Side-chain replacements in a minibinder against a DUF411 protein

The target is a DUF411 domain-containing protein from Gammaproteobacteria.

Target sequence: MRRMTTTLLLSGSMLFGAVSAQAALPAEATLYKNPQCGCCDAYARHLEAQGIDVAIVDDVELGNVKLQAGVPYGLGSCHTIELGEYWIEGHVPMEAVTAMFDQQPDIDGIGLAGMPIGTPGMPGPQDAPYEVYAFTNQEDAPFMTL

Starting binder: GLLLLFHIIFHFFFHHHFGAALRARQRERLRRNRDRQRMKMLQEWLKHMPPQQRRKFYQIRRGYQQRRQRLRRRRQ

Modelled complex:
Amino acid sequence: MRRMTTTLLLSGSMLFGAVSAQAALPAEATLYKNPQCGCCDAYARHLEAQGIDVAIVDDVELGNVKLQAGVPYGLGSCHTIELGEYWIEGHVPMEAVTAMFDQQPDIDGIGLAGMPIGTPGMPGPQDAPYEVYAFTNQEDAPFMTL
Amino acid sequence: GLLLLFHIIFHFFFHHHFGAALRARQRERLRRNRDRQRMKMLQEWLKHMPPQQRRKFYQIRRGYQQRRQRLRRRRQ
């Protein structure tokens, strides 16, 4: 609970409070994928459109990257991304990514299982809610439904 | 008055920035602890991994650790 503020009726305090520093997205990411994954490459281009320089690594065992990131078994997707302090598993929409960096939660990352239709890098319109999970050391919890 | 307004603005600004820095340091400490714990759990599996695959595993890890170290330095 924040300290009680005295009754402040000045609209000027709203103007000062409205200039909040939102967390910028990291400038660089490393995207791990298997070779010849078109939707993975499309997701990388989507991140690049957000101003993130994406380094693609496709000569590793992807399962080993997921183990190092702590990705839960049921949450796996076709690519795993290191973005600043956080991991991103799969085709997570930018709304969830930006929310994670705005909130700065104490987690390892967020993920969206599989390759749902309509997510960044996937064709077609959305046909079901996207259940984005936060994960920490192979355990997960709900983060955002889109 | 004006003095109260300056005090409120200063107090709010200071607590937001100072508190954010402390939370970031705590998150990084907890993340390092989780990473160490995860590596302990993986040690027996790593011992039985083919040598070439094990080498690639540590190559990835070395890169990850270097990038994390750079992030920590930028916060000092």

Every structure and every verdict on binding here is a computed prediction, not a measurement.

Trial 1. What does R34H+R38N, in the first helix, do to the starting binder, our initial baseline? Result: it is predicted to weaken binding greatly. Binder Arg34 forms salt bridges with target Asp106 and Asp108, and binder Arg38 also pairs with Asp108. The variant cannot be placed reliably, plausibly because two shorter, largely neutral side chains leave those acids without partners.

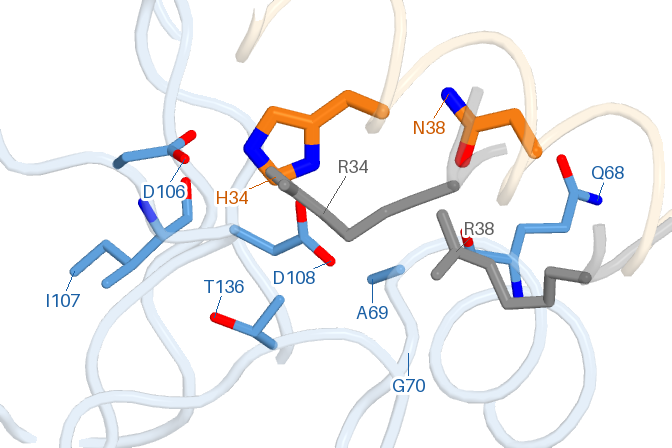
R34H+R38N laid onto the baseline pose near target Gln68, Asp106 and Asp108, with old side chains gray, new ones orange and target residues blue. The close-ups each come from a single predicted structure, whose polar contacts are dashed; some don't hold up in repeat predictions, and the text doesn't count them.

Trial 2. How does Y64R+R67K, in the second helix, fare? Result: the modelled interaction gets much weaker. Binder Tyr64 rests against target Glu82 and Trp87, while binder Arg67 pairs with Glu82 and hydrogen-bonds to target Tyr32. No dependable pose emerges. Losing the ring or arginine's forked tip could be responsible.

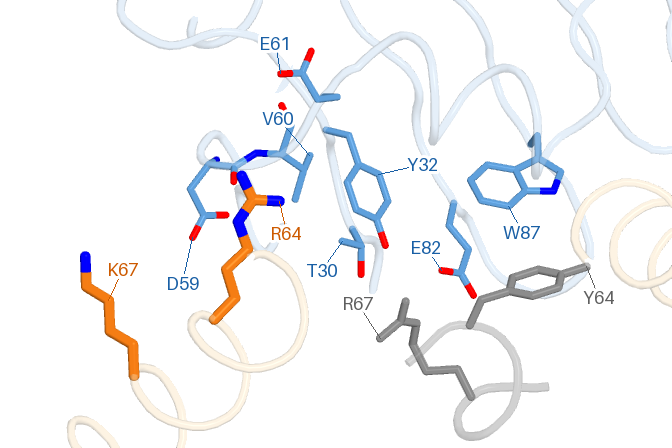
Y64R+R67K laid onto the baseline pose near target Tyr32, Glu82 and Trp87.

Trial 3. What happens with R34E alone? Result: it is predicted to destabilize the complex severely, leaving the binder's placement uncertain. A negative side chain replaces the positive partner of target Asp106 and Asp108, so attraction probably turns into repulsion.

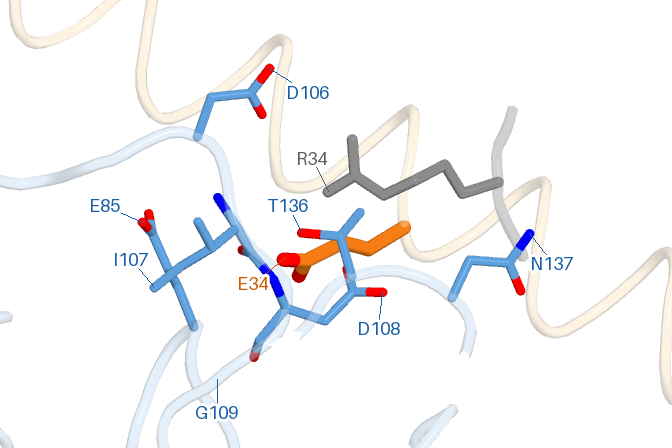
R34E laid onto the baseline pose near target Asp106, Asp108 and Thr136.

Trial 4. What about L42I+R74Q, one replacement in each helix? Result: the pair is predicted to strengthen binding and becomes the baseline. Binder Ile42 lies against target Leu67, as leucine does, and position 74 has no lasting target contact in either form. Elsewhere, binder Arg31 gains a salt bridge to target Glu85, while binder Arg38 stops packing against target Gln68. The contacts at the replaced positions do not explain the gain.

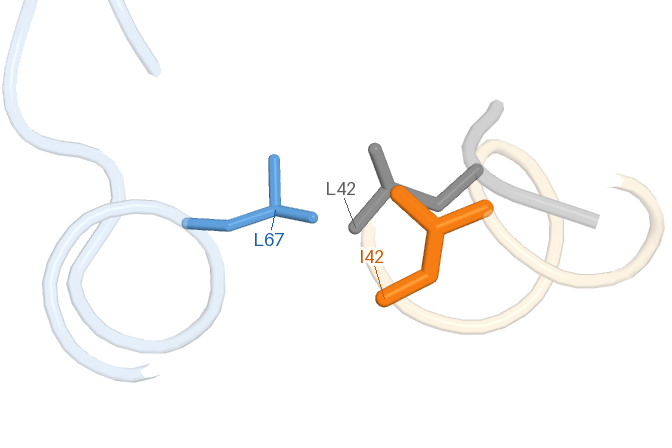
L42I beside target Leu67.

Trial 5. Where does R38K+Y64R lead? Result: the modelled interaction gets far weaker, with no trustworthy pose. In the baseline, binder Arg38 hydrogen-bonds to target Asn137 and the Gln68 backbone as well as pairing with Asp108. Lysine keeps that charge, whereas arginine at 64 removes the ring lying against target Trp87. The latter is the bigger chemical change, but this trial cannot separate the two.

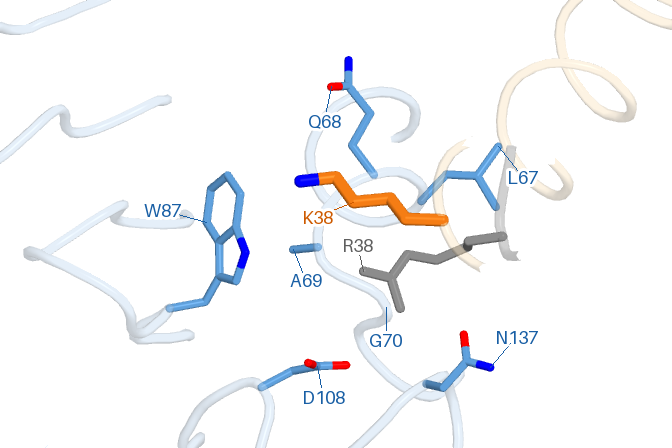
R38K laid onto the baseline pose near target Gln68, Asp108 and Asn137.

Trial 6. How does the complex respond to L2F+I9V, near the start of the first helix? Result: predicted binding is essentially unchanged, and the baseline stays. Neither position holds a steady target contact before or after, which probably explains the tolerance. A hydrogen bond appears between binder Arg61 and target Gln68 without evident benefit.

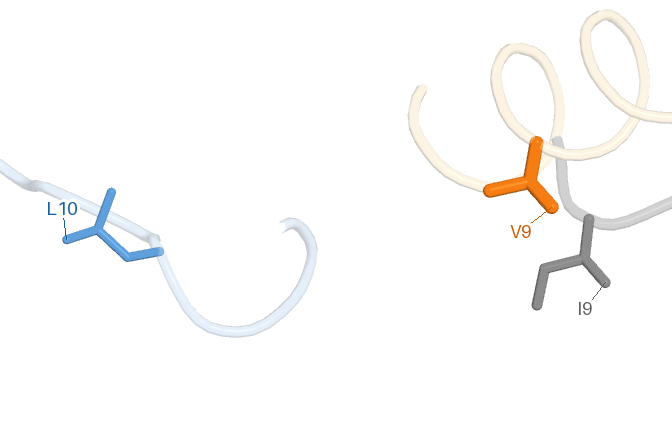
I9V with target Leu10.

Trial 7. What follows from F57T, in the second helix? Result: it is predicted to weaken binding sharply. The ring of binder Phe57 lies across target Asn64 and Gln68, a helical turn apart. With threonine the binder finds no convincing position, suggesting that a small, branched side chain cannot cover this surface.

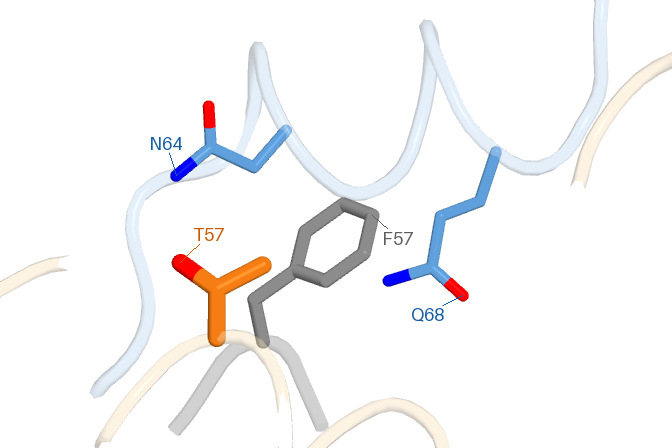
F57T laid onto the baseline pose beside target Asn64 and Gln68.

Trial 8. And what of F57Y+L71N? Result: the pair is predicted to destabilize the complex greatly, and the pose is unresolved. Tyrosine keeps the ring at 57 but adds a hydroxyl, while asparagine replaces a leucine that sits against target Gly84 and Glu85. Added polarity could disturb packing at either site.

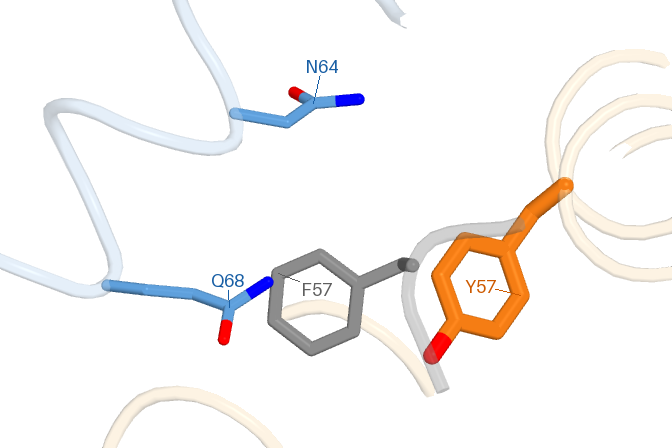
F57Y laid onto the baseline pose beside target Asn64 and Gln68.

Trial 9. What is the effect of R31V, in the first helix? Result: the modelled interaction gets weaker. Binder Arg31 forms a salt bridge with target Glu85, whereas the short, uncharged valine makes no steady contact. The binder also shifts, and its Arg27 loses packing against target Gln104 and Asp106. The charge pair may therefore help hold this helix in position.

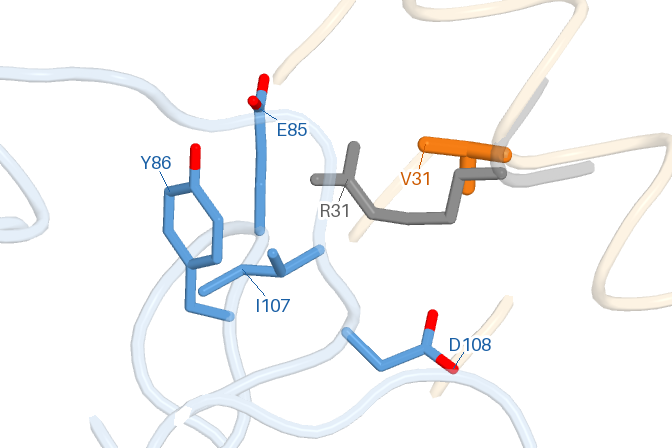
R31V near target Glu85 and Tyr86.

Trial 10. How does the second helix take I60H+R68G? Result: binding is predicted to weaken greatly, and no reliable arrangement is found. Binder Ile60 nestles against target Tyr32 and Val60, and binder Arg68 hydrogen-bonds to the backbone of target Glu85. Histidine may suit the hydrophobic patch poorly, while glycine removes a side chain and may loosen the helix. Either could account for the loss.

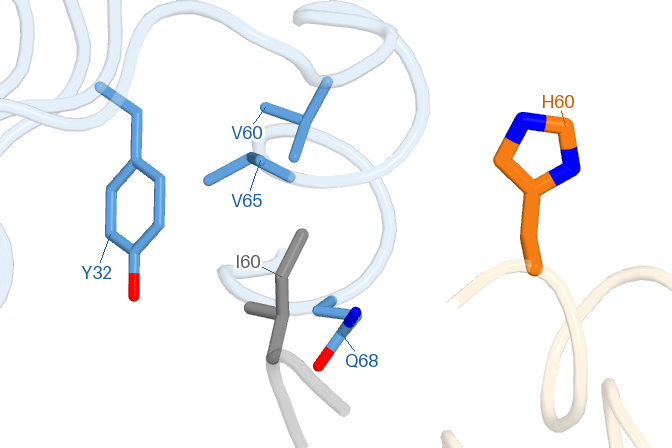
I60H laid onto the baseline pose near target Tyr32 and Val60.

Trial 11. What comes of L30N+R38K? Result: the modelled interaction stays about the same, so neither replacement is carried forward. Binder Leu30 only grazes target Asp106, whereas Asn30 packs against it and adds a hydrogen bond. Binder Lys38 keeps the salt bridge to target Asp108 and bonds to the backbone of Gln68 and Ala69, but lacks the hydrogen bond to Asn137. The two effects may both be small, or they may cancel.

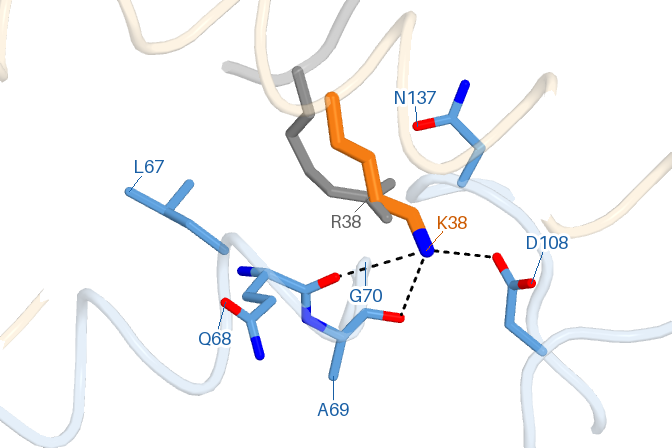
R38K among target Gln68, Ala69, Asp108 and Asn137.

Trial 12. What does I8F+W45R do in the first helix? Result: it is predicted to stabilize the complex, and both replacements enter the baseline. Binder Trp45 leans on target Asn64 and Leu67; arginine keeps the Leu67 contact and hydrogen-bonds to Asn64. Binder Arg38 and Ile42 also gain contacts along that target helix. Position 8 has no steady partner either way, so Arg45 is the likelier contributor, though it is not tested alone here.

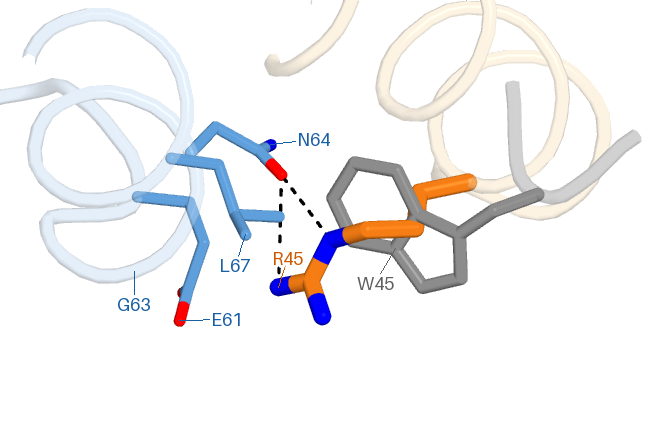
W45R beside target Asn64 and Leu67.

Trial 13. How do two tyrosines, L30Y+R45Y, compare? Result: they are predicted to weaken binding. Binder Tyr30 packs against target Asp106 and binder Tyr45 against target Leu67, but the hydrogen bond to target Asn64 disappears. Binder Arg27 also loses its bond to the backbone of target Gln104. The added packing apparently does not repay the lost polar contacts.

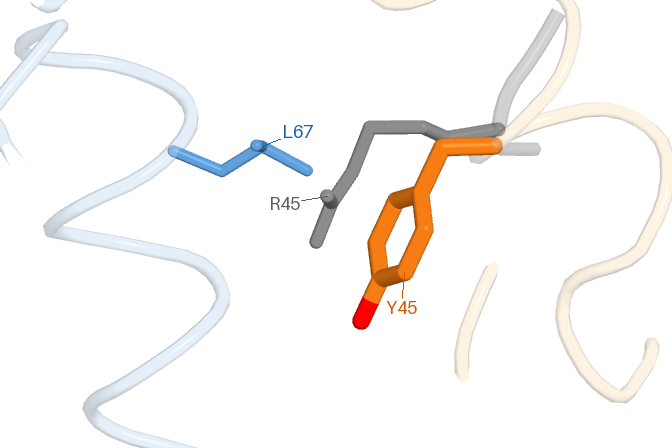
R45Y beside target Leu67, with the old binder laid onto the new pose.

Trial 14. What does R38N do on its own? Result: the modelled interaction gets far weaker, and the binder has no assured placement. Its Arg38 spans the target from the backbone of Leu67 and Gln68 to Asp108 and Asn137. Asparagine probably lacks the necessary reach and charge, both of which lysine largely preserves in trial 11.

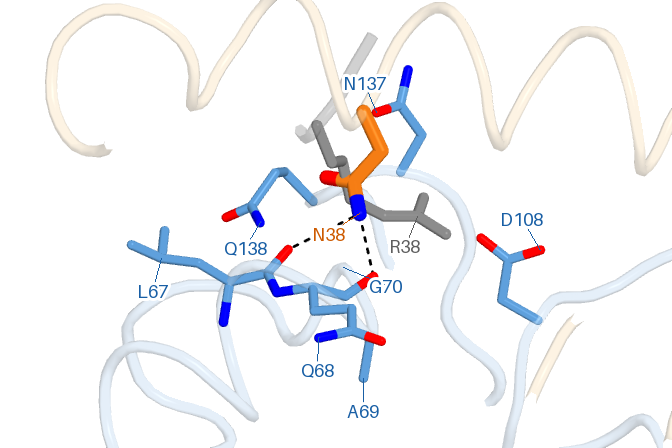
R38N with target Leu67, Gln68, Asp108 and Asn137.

Trial 15. Where does R45Q leave the complex? Result: it is predicted to destabilize it. Glutamine makes no hydrogen bond to target Asn64 and merely brushes Leu67, while binder Arg38, Ile42 and Ile60 also lose contacts. This single replacement suggests that polarity is not enough at 45: arginine offers a long stem for packing as well as a tip that donates hydrogen bonds.

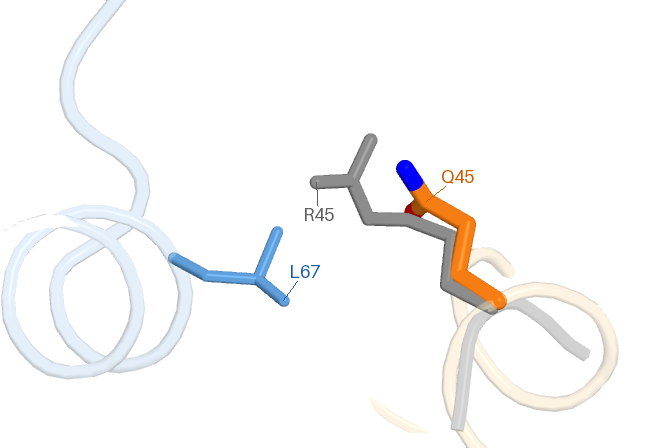
R45Q beside target Leu67, with the old binder laid onto the new pose.

Trial 16. What happens to the complex with L30I+L46P? Result: a large weakening of binding is predicted. Binder Leu30 and Leu46 only skim target Asp106 and Asn64, respectively, and their replacements have no steady partners. The binder moves, gaining contacts with target Asn137 and Glu139 but losing its Arg27 contacts with target Gln104. Proline may distort the first helix, though its effect is not isolated.

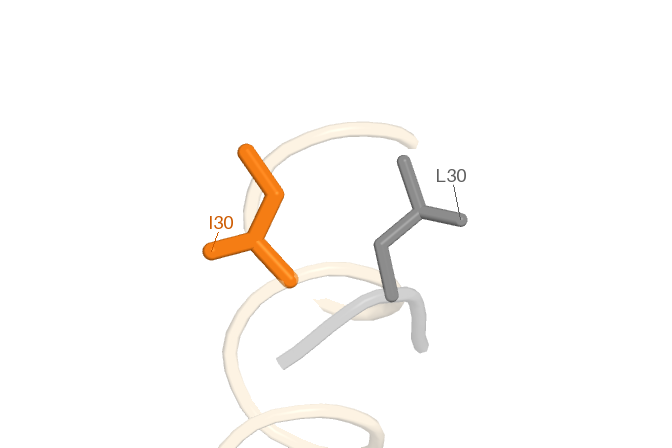
L30I with the old binder laid onto the new pose and no target residue near enough to draw.

Trial 17. How does K56H+Y64K, in the second helix, turn out? Result: the modelled interaction gets much weaker. Histidine trades the salt bridge from binder Lys56 to target Asp59 for packing against target Val60. Binder Lys64 still touches target Glu82 and Trp87 and adds a hydrogen bond to Gln68. The missing charge pair, the missing aromatic face or both may outweigh these contacts.

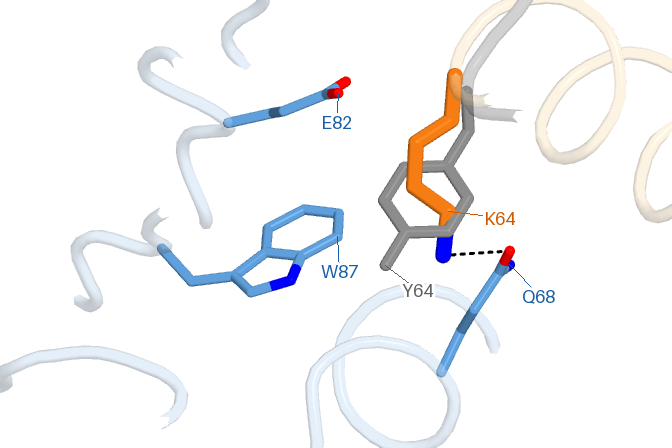
Y64K among target Gln68, Glu82 and Trp87.

Trial 18. What does L30N do on its own? Result: it is predicted to strengthen binding and becomes the baseline. Asparagine turns a glancing contact with target Asp106 into packing and a hydrogen bond, and binder Gln53 gains a bond to the backbone of target Glu61. An amide plausibly suits the acidic Asp106 better than a hydrocarbon does. R38K may have masked this benefit in trial 11, though that baseline is different.

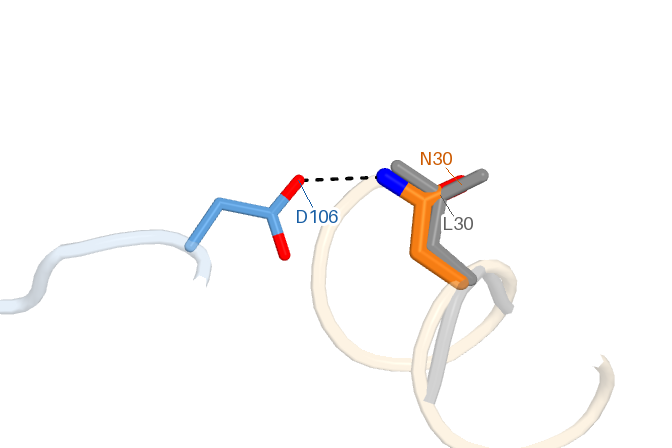
L30N beside target Asp106.

The best design overall carries I8F+L30N+L42I+W45R+R74Q. Its interface is modelled with confidence, and it is predicted to bind far more strongly than the start.

Final binder: GLLLLFHFIFHFFFHHHFGAALRARQRERNRRNRDRQRMKMIQERLKHMPPQQRRKFYQIRRGYQQRRQRLRRQRQ

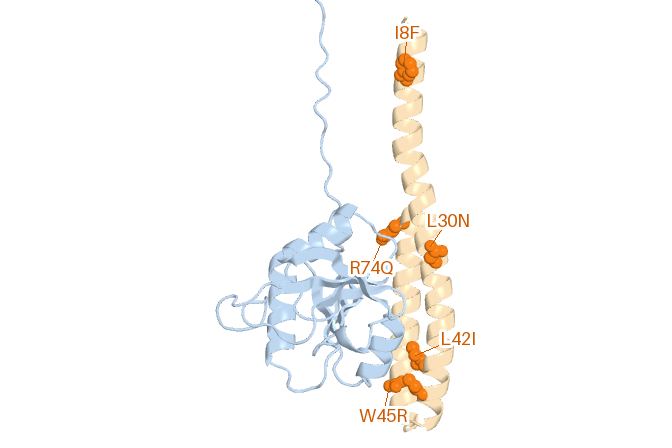
The whole final complex, with the target pale blue, the binder pale orange and side chains that differ from the start as orange spheres.

What, then, does this target want? On the binder's first helix, the predictions favor long, positive side chains facing the target's acids: Arg31 for Glu85, Arg34 for Asp106 and Asp108, and Arg38 for Asp108 and nearby backbone, with lysine at 38 tolerated in one pairing. They also favor hydrogen-bond donors of suitable length, Asn30 for target Asp106 and Arg45 for target Asn64, while hydrophobic Ile42 covers target Leu67.

On the second helix, they favor the ring of Phe57 against target Asn64 and Gln68. Paired replacements give less direct support for keeping hydrophobic Ile60 and Leu71, aromatic Tyr64, and positive Lys56, Arg67 and Arg68, which face target Asp59, Glu82 and Glu85, respectively. The predictions argue against reversing the charge at binder position 34, putting short neutral residues at 31 or 38, giving up the rings at 57 or 64 and, more tentatively, placing proline or glycine within the contacting helices.